Minibinder variants against a DUF1651 domain-containing protein

The target is a DUF1651 domain-containing protein from Synechococcales.

Target sequence: MPNKDRPLVDRHAPKNGVGWLVNAQQGKVCNFTNDSPTAHAQWVIVETRPLRGSGQPVIRRMLRHNAIEAWETMQKSGGWKRCQPRW

Starting binder sequence: SAKEEVLKAIENPGISSDEIIDLMQALAPNLSRKEIIELGIKLIKREKGLSKKIEKIAKRAVDEILSNPSKTNEEMIEIFDHVIFLADNQ

Modelled complex:
């Protein structure tokens, strides 16, 4: 099994499945939010917005295990830090 | 054909990888499993300067698709999008 049991931000209820990352150098903020499951999979909505300015958000829908990996990878090697909600 | 339309987008440097993913999702009902795999690999190869970690994740993404024939077209495209997301945010 892929890493479905590893926490995205937190393994608990959908409210606990919300995480925020910021990268000041790239000027971006990213939100990870559990989405409703489908018959096939558990999904996470990943929304990226500019930290400053009015750039259009980029919204994507990830399989949960991929979102967990992105959450970990962005912090470990991408210079992203956990932050308070930004929208 | 849907495959040819996506290939034209991949070959156009003015079209972002995010836009190509959106196009593949829109055309997903008209793409075969084999076509999605081919297009996804070409899209990833278009990315320059991938770290060794992201290259490893890309290889695993292909292996995940190949080992899971029950993945829907949309799920396969999402798996490629995951690699693109990491590449763009490394």
């Amino acid at each position: 099994m892929p890493n479905k049991d590893r926490p995205l931000v937190d393994r608990h209820a959908p409210k606990n499945g919300v995480g925020w990352l910021v990268n000041a150098q790239q000027g971006k903020v990213c939100n990870f939010t559990n989405d409703s499951p489908t018959a096939h999979a558990q999904w996470v909505i990943v929304e990226t917005r500019p930290l400053r300015g009015s750039g259009q958000p980029v919204i994507r829908r990830m399989l949960r295990h991929n979102a967990i990996e992105a959450w970990e990878t962005m912090q470990k090697s991408g210079g992203w830090k956990r932050c308070q909600p930004r929208w | 054909s849907a495959k040819e339309e996506v290939l034209k987008a991949i070959e156009n440097p003015g079209i972002s990888s995010d836009e190509i993913i959106d196009l593949m999702q829109a055309l997903a009902p008209n793409l075969s499993r084999k076509e999605i795999i081919e297009l996804g690999i070409k899209l990833i190869k278009r990315e320059k300067g991938l770290s060794k970690k992201i290259e490893k994740i890309a290889k695993r993404a292909v292996d995940e698709i190949l080992s899971n024939p029950s993945k829907t077209n949309e799920e396969m495209i999402e798996i490629f999008d995951h690699v693109i997301f990491l590449a763009d945010n490394q």

All structures and outcomes here are computed predictions, and none has been tested by experiment.

1. The first candidate carries p.Glu75Ile, in helix 5 of the binder, where the glutamate rests against target Trp43. It ranks worse than its parent, the starting design. No reliable binding arrangement emerges, so the contacts cannot show why a branched, nonpolar side chain does poorly here. The mutation is dropped.

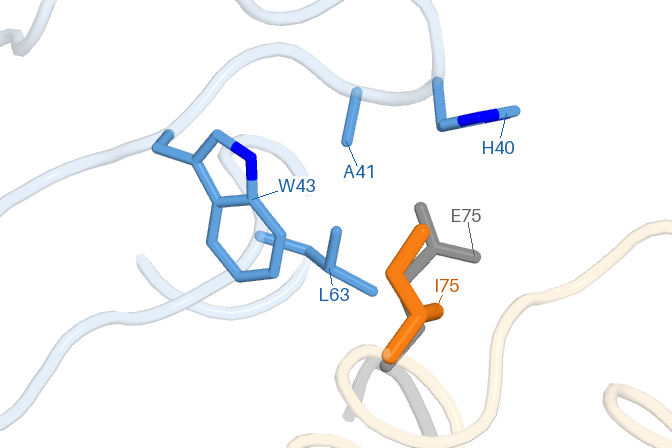
Binder p.Glu75Ile near target Trp43 and Leu63, with the old side chain in gray, the new one in orange and target residues in blue. In every panel, a dashed line is a polar contact in that particular model; a bond that most other predictions lack is treated as absent in the text.

2. In p.Glu64Ile/p.Phe85Tyr, the mutations replace a helix 4 glutamate hydrogen-bonded to target His65 and a helix 5 ring lying among target Val46, Arg60, Met62, Ala70 and Met74. The candidate is predicted to bind worse, and the parent stays. Its placement on the target is uncertain. A tyrosine hydroxyl may be hard to bury in that largely nonpolar pocket, but either mutation could be responsible.

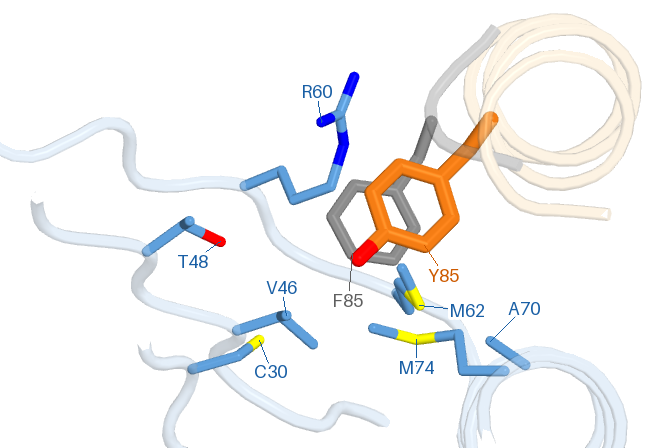
Binder p.Phe85Tyr with target Val46, Arg60, Met62, Ala70 and Met74.

3. The mutation p.Glu64Gln neutralizes the binder side chain that hydrogen-bonds to target His65. The ranking is about the same, so the parent is kept. Gln64 only grazes His65, and binder Glu75 and Ile79 lose their packing against target Trp43 and Leu63, respectively. These contacts appear to contribute little.

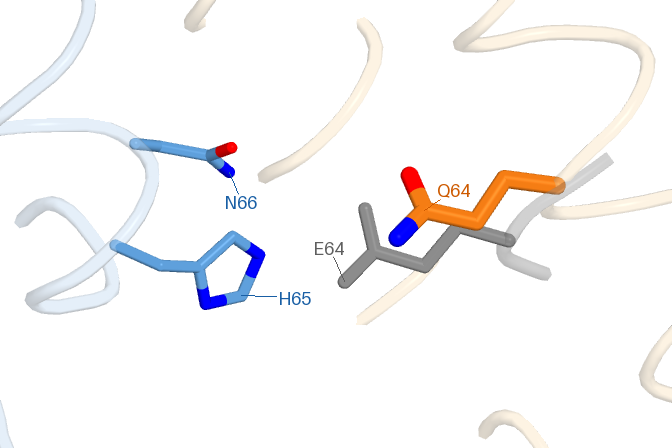
Binder p.Glu64Gln beside target His65 and Asn66.

4. With p.Asp81Gly, helix 5 gives up a side chain that forms a salt bridge with target Arg60. The modelled interaction gets far stronger, and this candidate becomes the parent. Gly81 hardly reaches that arginine, and binder Phe85 no longer lies against it. Helix 2 engages more fully: Ile21 packs against target Arg60, Asp22 pairs with its charge, and Asp18 meets target Val58. Glycine usually destabilizes a helix, but here the vacated space may let the arginine settle against helix 2.

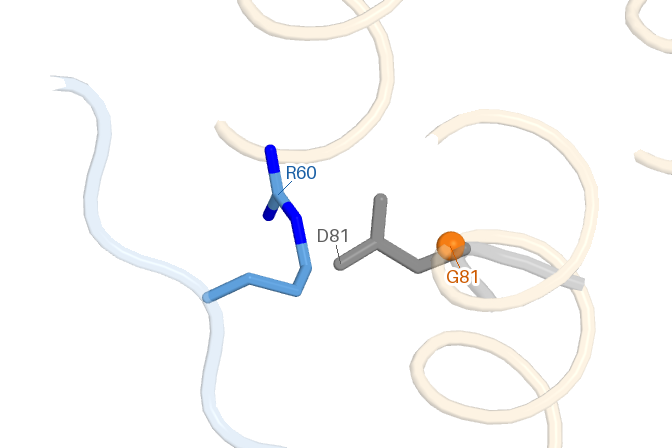
Binder p.Asp81Gly next to target Arg60.

5. Next comes p.Asp18Glu/p.His82Gln. In the parent, Asp18 touches target Val58 and forms a salt bridge with target Arg60, while His82 in helix 5 lies against target Asn66, Glu69 and Ala70, hydrogen-bonding to Glu69. The candidate ranks far worse and is set aside. Glu18 retains Val58 but holds target Arg60 through a backbone hydrogen bond. Gln82 meets target Met62 and hydrogen-bonds to Asn66 and the Leu63 backbone. The binder shifts: its Lys53 replaces its Arg60 as the partner of target Glu69, and its Glu78 leaves target Trp43 for Arg61. Losing the histidine may unseat the helix, though the mutations are not separated.

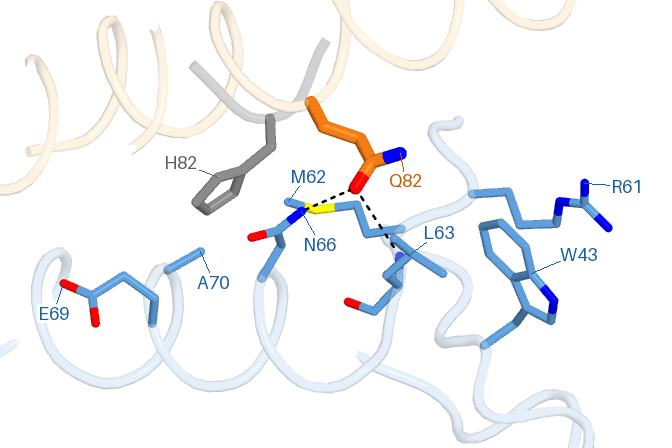
Binder p.His82Gln among target Met62, Leu63, Asn66, Glu69 and Ala70.

6. Candidate p.His82Arg/p.Phe85Trp changes the histidine bonded to target Glu69 and the phenylalanine seated among target Val46, Met62, Ala70 and Met74. It is expected to be a much weaker binder, and neither mutation is kept. The complex cannot be modelled with confidence. Two larger side chains a helical turn apart plausibly overcrowd this surface.

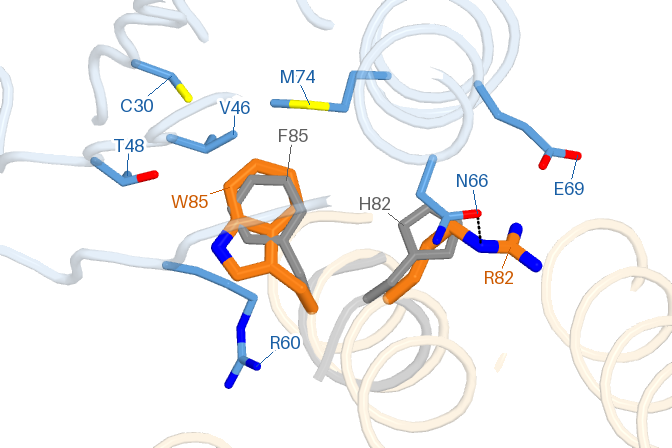
Binder p.His82Arg/p.Phe85Trp with target Val46, Asn66, Glu69 and Met74.

7. The pair p.Arg60Met/p.Thr72Gly alters the binder's own Arg60, a helix 4 residue salt-bridged to target Glu69, and a loop threonine that brushes target His40. The modelled interaction gets weaker, so the parent stands. Neither new residue keeps a consistent contact with the target. The cost could come from the missing charge pair, a more flexible loop, or both.

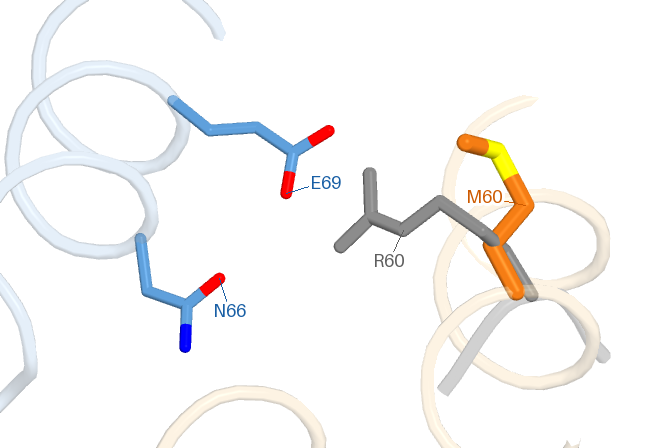
Binder p.Arg60Met opposite target Asn66 and Glu69.

8. In p.Asp22Glu/p.Glu64Asp, two acidic binder residues change length. Asp22 pairs with target Arg60, and Glu64 sits just within reach of target His65. This candidate ranks worse and is dropped. Both replacements lack a stable partner on the target, which suggests that preserving charge is not enough when side-chain geometry changes.

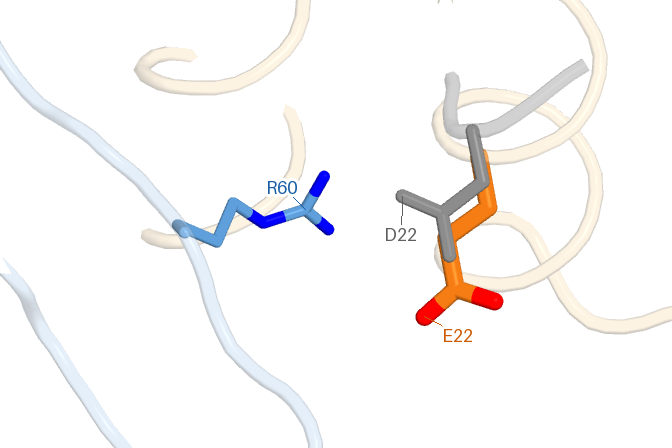
Binder p.Asp22Glu beside target Arg60.

9. Candidate p.Ile57Lys/p.His82Leu replaces a helix 4 isoleucine resting on target Glu69 and the histidine that contacts target Asn66, Glu69 and Ala70. Predicted binding is far worse, and the parent is retained. Lys57 forms a salt bridge with Glu69 and a hydrogen bond with target Thr73, while Leu82 lies against target Met62 and Asn66. Binder Asp22 and Arg60 lose their salt bridges, and binder Lys53 leaves Thr73. The lysine's new bonds apparently do not make up for these losses and that of the histidine's hydrogen bond.

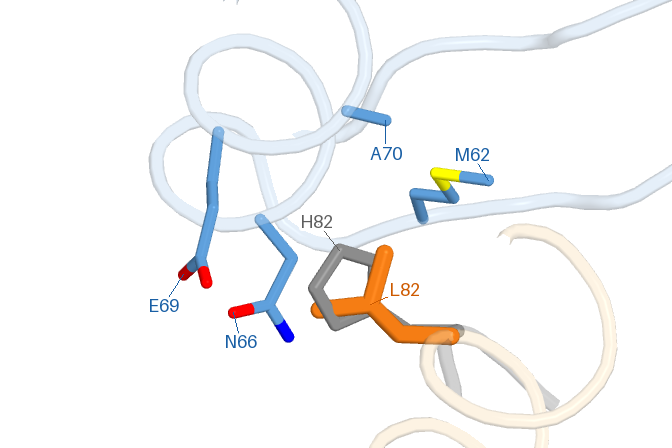
Binder p.His82Leu with target Met62, Asn66, Glu69 and Ala70.

10. The mutation p.Lys53His affects a helix 4 residue that leans on target Thr73. Predicted binding is essentially unchanged, and the lysine stays. His53 covers the same threonine, so this contact seems to accept different shapes. The salt bridge from binder Asp22 to target Arg60 disappears without evident cost.

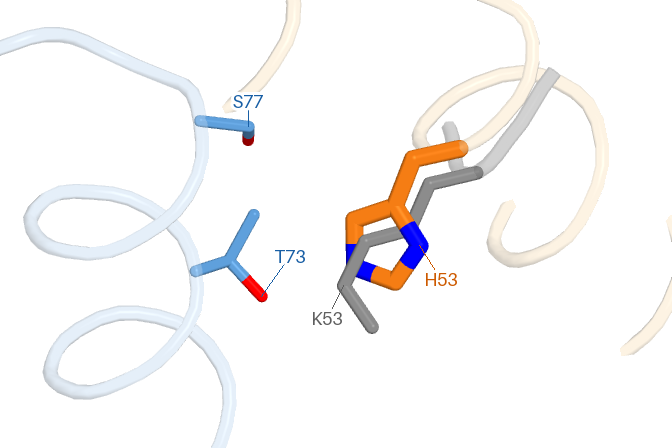
Binder p.Lys53His near target Thr73 and Ser77.

11. With p.Asp18Ser/p.Glu75Thr, small hydroxyl side chains replace the aspartate that touches target Val58 and pairs with target Arg60, and the glutamate that rests on target Trp43. The candidate is predicted to bind better and becomes the parent, with Gly81 carried along. Ser18 hydrogen-bonds to target Arg60, including through the backbone, while Thr75 only skims target Leu63. Close hydrogen bonding may suit position 18 better than a charge pair, but the gain cannot be assigned to either mutation alone.

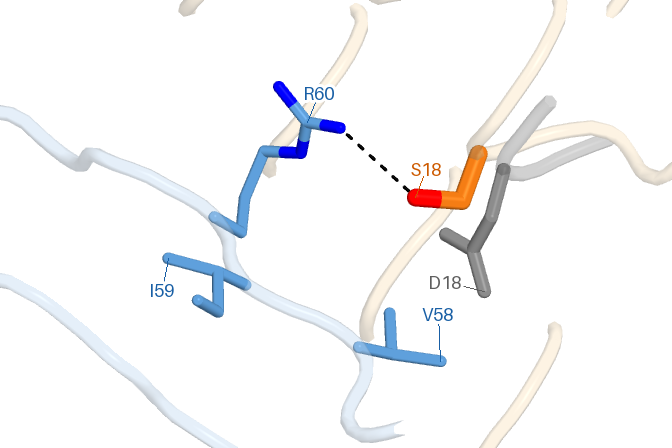
Binder p.Asp18Ser alongside target Val58, Ile59 and Arg60.

12. Here p.His82Leu is made alone. In the current parent, the histidine contacts target Met62, Asn66 and Glu69, with hydrogen bonds to Glu69 and the Asn66 backbone. The result ranks worse and is not kept. Leu82 fits against target Asn66 and Ala70, but its side chain cannot hydrogen-bond. Nonpolar packing seems an incomplete substitute for the polar ring.

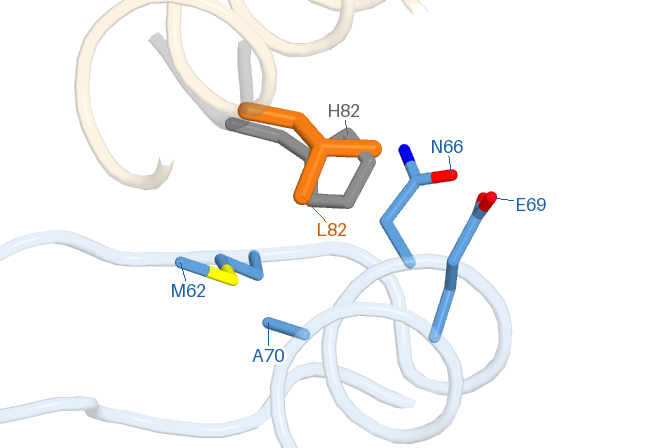
Binder p.His82Leu facing target Met62, Asn66, Glu69 and Ala70.

13. Candidate p.Ile21Val/p.Glu74Asp shortens the isoleucine lying against target Arg60 and a helix 5 glutamate that now forms a salt bridge with target Arg61. It ranks about level with the parent, which stays. Val21 still reaches its arginine, whereas Asp74 has no lasting target contact. The bridge to Arg61 therefore looks dispensable.

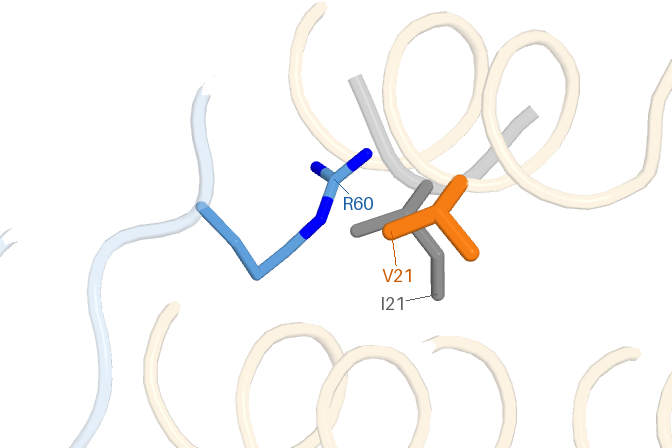
Binder p.Ile21Val against target Arg60.

14. The single mutation p.His82Arg replaces the ring that sits by target Met62 and hydrogen-bonds to target Asn66 and Glu69. The modelled interaction gets much weaker, and histidine is retained. There is no dependable structure to inspect. Although arginine could in principle pair with Glu69, it is probably too long for this site.

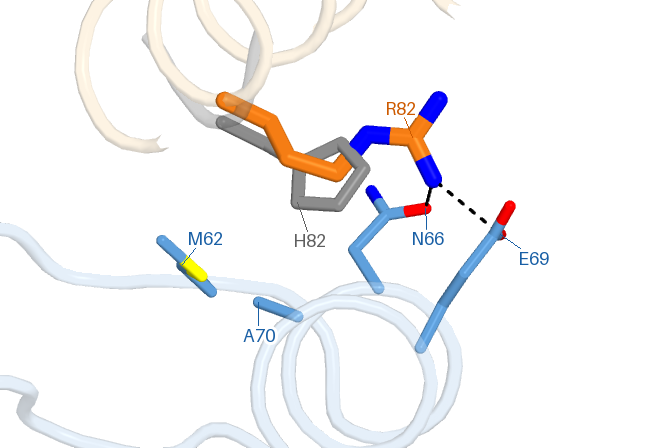
Binder p.His82Arg amid target Met62, Asn66, Glu69 and Ala70.

15. In p.Asp22His/p.Leu86Ile, the mutations fall on the aspartate paired with target Arg60 and a helix 5 leucine covering target Ala70 and Thr73. A far weaker binder is expected, so both are discarded. Ile86 keeps those contacts and adds target Glu69, and binder Asn89 reaches target Met74. However, His22 finds no steady partner, and binder Ser18 and Ile21 also release target Arg60. This wider detachment of helix 2 may explain the drop, though a cost from the branched isoleucine cannot be excluded.

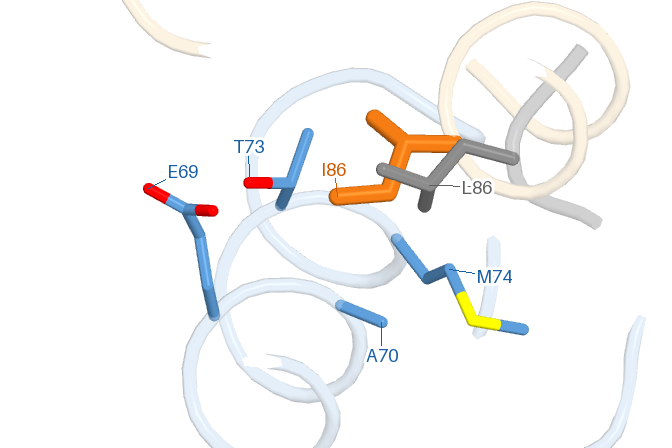
Binder p.Leu86Ile with target Glu69, Ala70, Thr73 and Met74.

16. The mutation p.Ile57Arg puts a positive charge where the isoleucine rests on target Glu69. The ranking hardly moves, and the parent remains. Arg57 preserves the packing, forms a salt bridge with Glu69 and hydrogen-bonds to target Asn66. Meanwhile, binder Lys53 leaves target Thr73, and binder His82 and Asn89 lose backbone hydrogen bonds with target Asn66 and Gln26, respectively. The gains and losses may simply cancel.

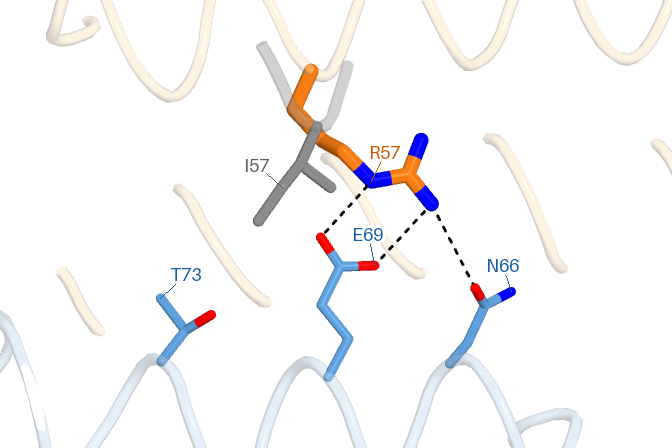
Binder p.Ile57Arg near target Asn66, Glu69 and Thr73.

17. Candidate p.Phe85Val/p.Asn89Glu changes the ring enclosed by target Val46, Met62, Ala70 and Met74, and an asparagine at the end of helix 5. That asparagine hydrogen-bonds to target Lys28, lies against Trp80 and makes backbone hydrogen bonds with Gln26 and Trp80. The candidate ranks far worse and is dropped. No trustworthy placement is found. Valine may underfill the pocket, and glutamate lacks the hydrogen-bond donor of an amide side chain, but their separate effects are unknown.

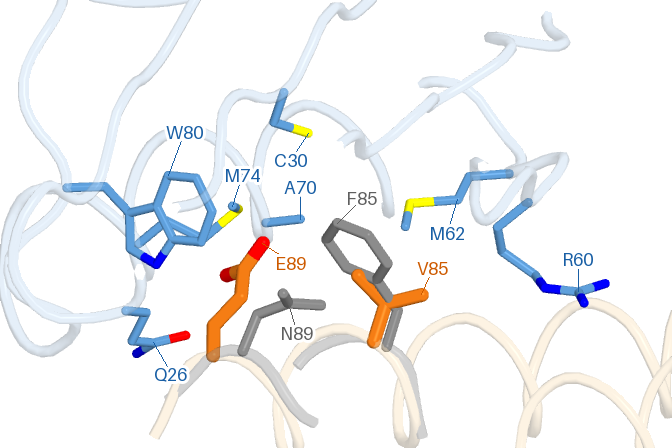
Binder p.Phe85Val/p.Asn89Glu laid onto the parent's pose, with target Gln26, Met62, Ala70, Met74 and Trp80.

18. With p.Thr75Arg, a long, charged side chain replaces a threonine in marginal contact with target Leu63. The candidate is predicted to bind worse, so threonine stays. Arg75 packs more fully against Leu63, and the contacts do not explain the decline.

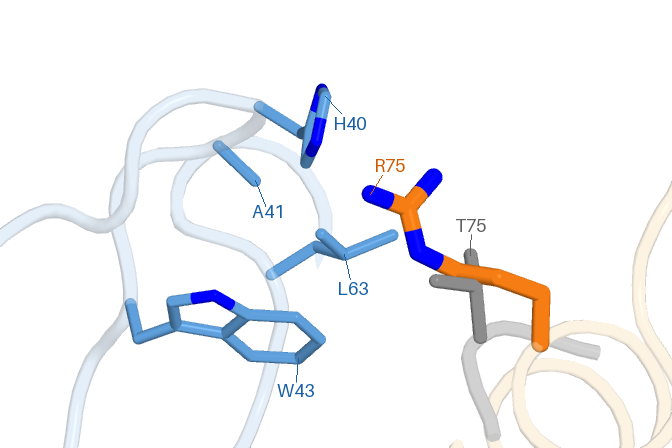
Binder p.Thr75Arg beside target His40, Ala41, Trp43 and Leu63.

19. The pair p.Glu78Trp/p.Asn89Ile replaces a helix 5 glutamate lying on target Trp43 and the asparagine bonded to target Gln26, Lys28 and Trp80. The modelled interaction becomes far weaker, and the parent is kept. The binder's position is too uncertain to assign contacts. Crowding by tryptophan and loss of the asparagine's polar side chain are both plausible causes.

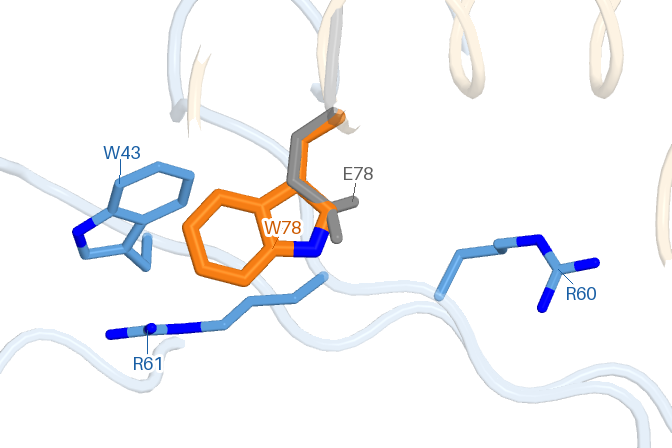
Binder p.Glu78Trp with target Trp43, Arg60 and Arg61.

The best design overall is candidate 11, which carries p.Asp18Ser/p.Glu75Thr/p.Asp81Gly. It ranks far better than the starting design, and its interface is predicted with confidence.

Final binder sequence: SAKEEVLKAIENPGISSSEIIDLMQALAPNLSRKEIIELGIKLIKREKGLSKKIEKIAKRAVDEILSNPSKTNETMIEIFGHVIFLADNQ

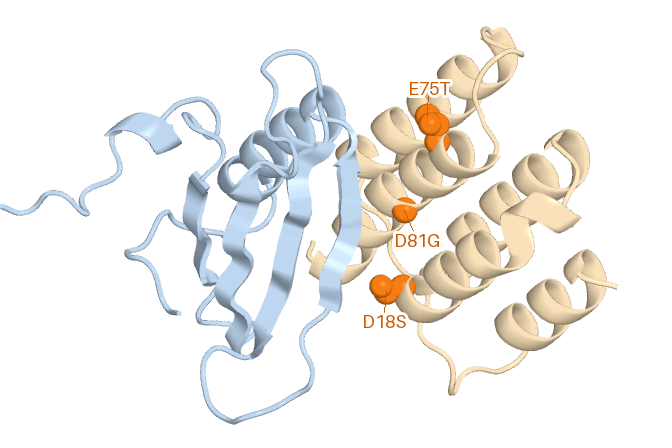
The whole final complex, with the target in pale blue, the binder in pale orange and side chains that differ from the start as orange spheres.

The predictions favor an interface built around binder helix 5. Position 82 prefers histidine, which both packs and hydrogen-bonds at target Asn66 and Glu69; leucine does worse and arginine far worse. The favored designs also keep Phe85 in the nonpolar pocket of target Val46, Met62, Ala70 and Met74, Leu86 over target Ala70 and Thr73, and Asn89 by target Lys28 and Trp80. Evidence for these three binder residues is less direct, because each changes only alongside another mutation.

Around target Arg60, the predictions favor glycine over aspartate at binder position 81, the clearest gain from a single mutation. Helix 2 then meets the arginine with a small polar residue at 18, isoleucine or valine at 21 and aspartate at 22, although Ser18 shares its credit with Thr75. On binder helix 4, Arg60 seems worth keeping opposite target Glu69, while position 53 tolerates histidine and position 57 arginine.

The predictions argue against enlarging binder residues 82 and 85, placing isoleucine or arginine at 75, making 78 and 89 hydrophobic together, or detaching helix 2. They also give little reason to add salt bridges for their own sake, since a new charge pair on this surface can displace neighboring contacts.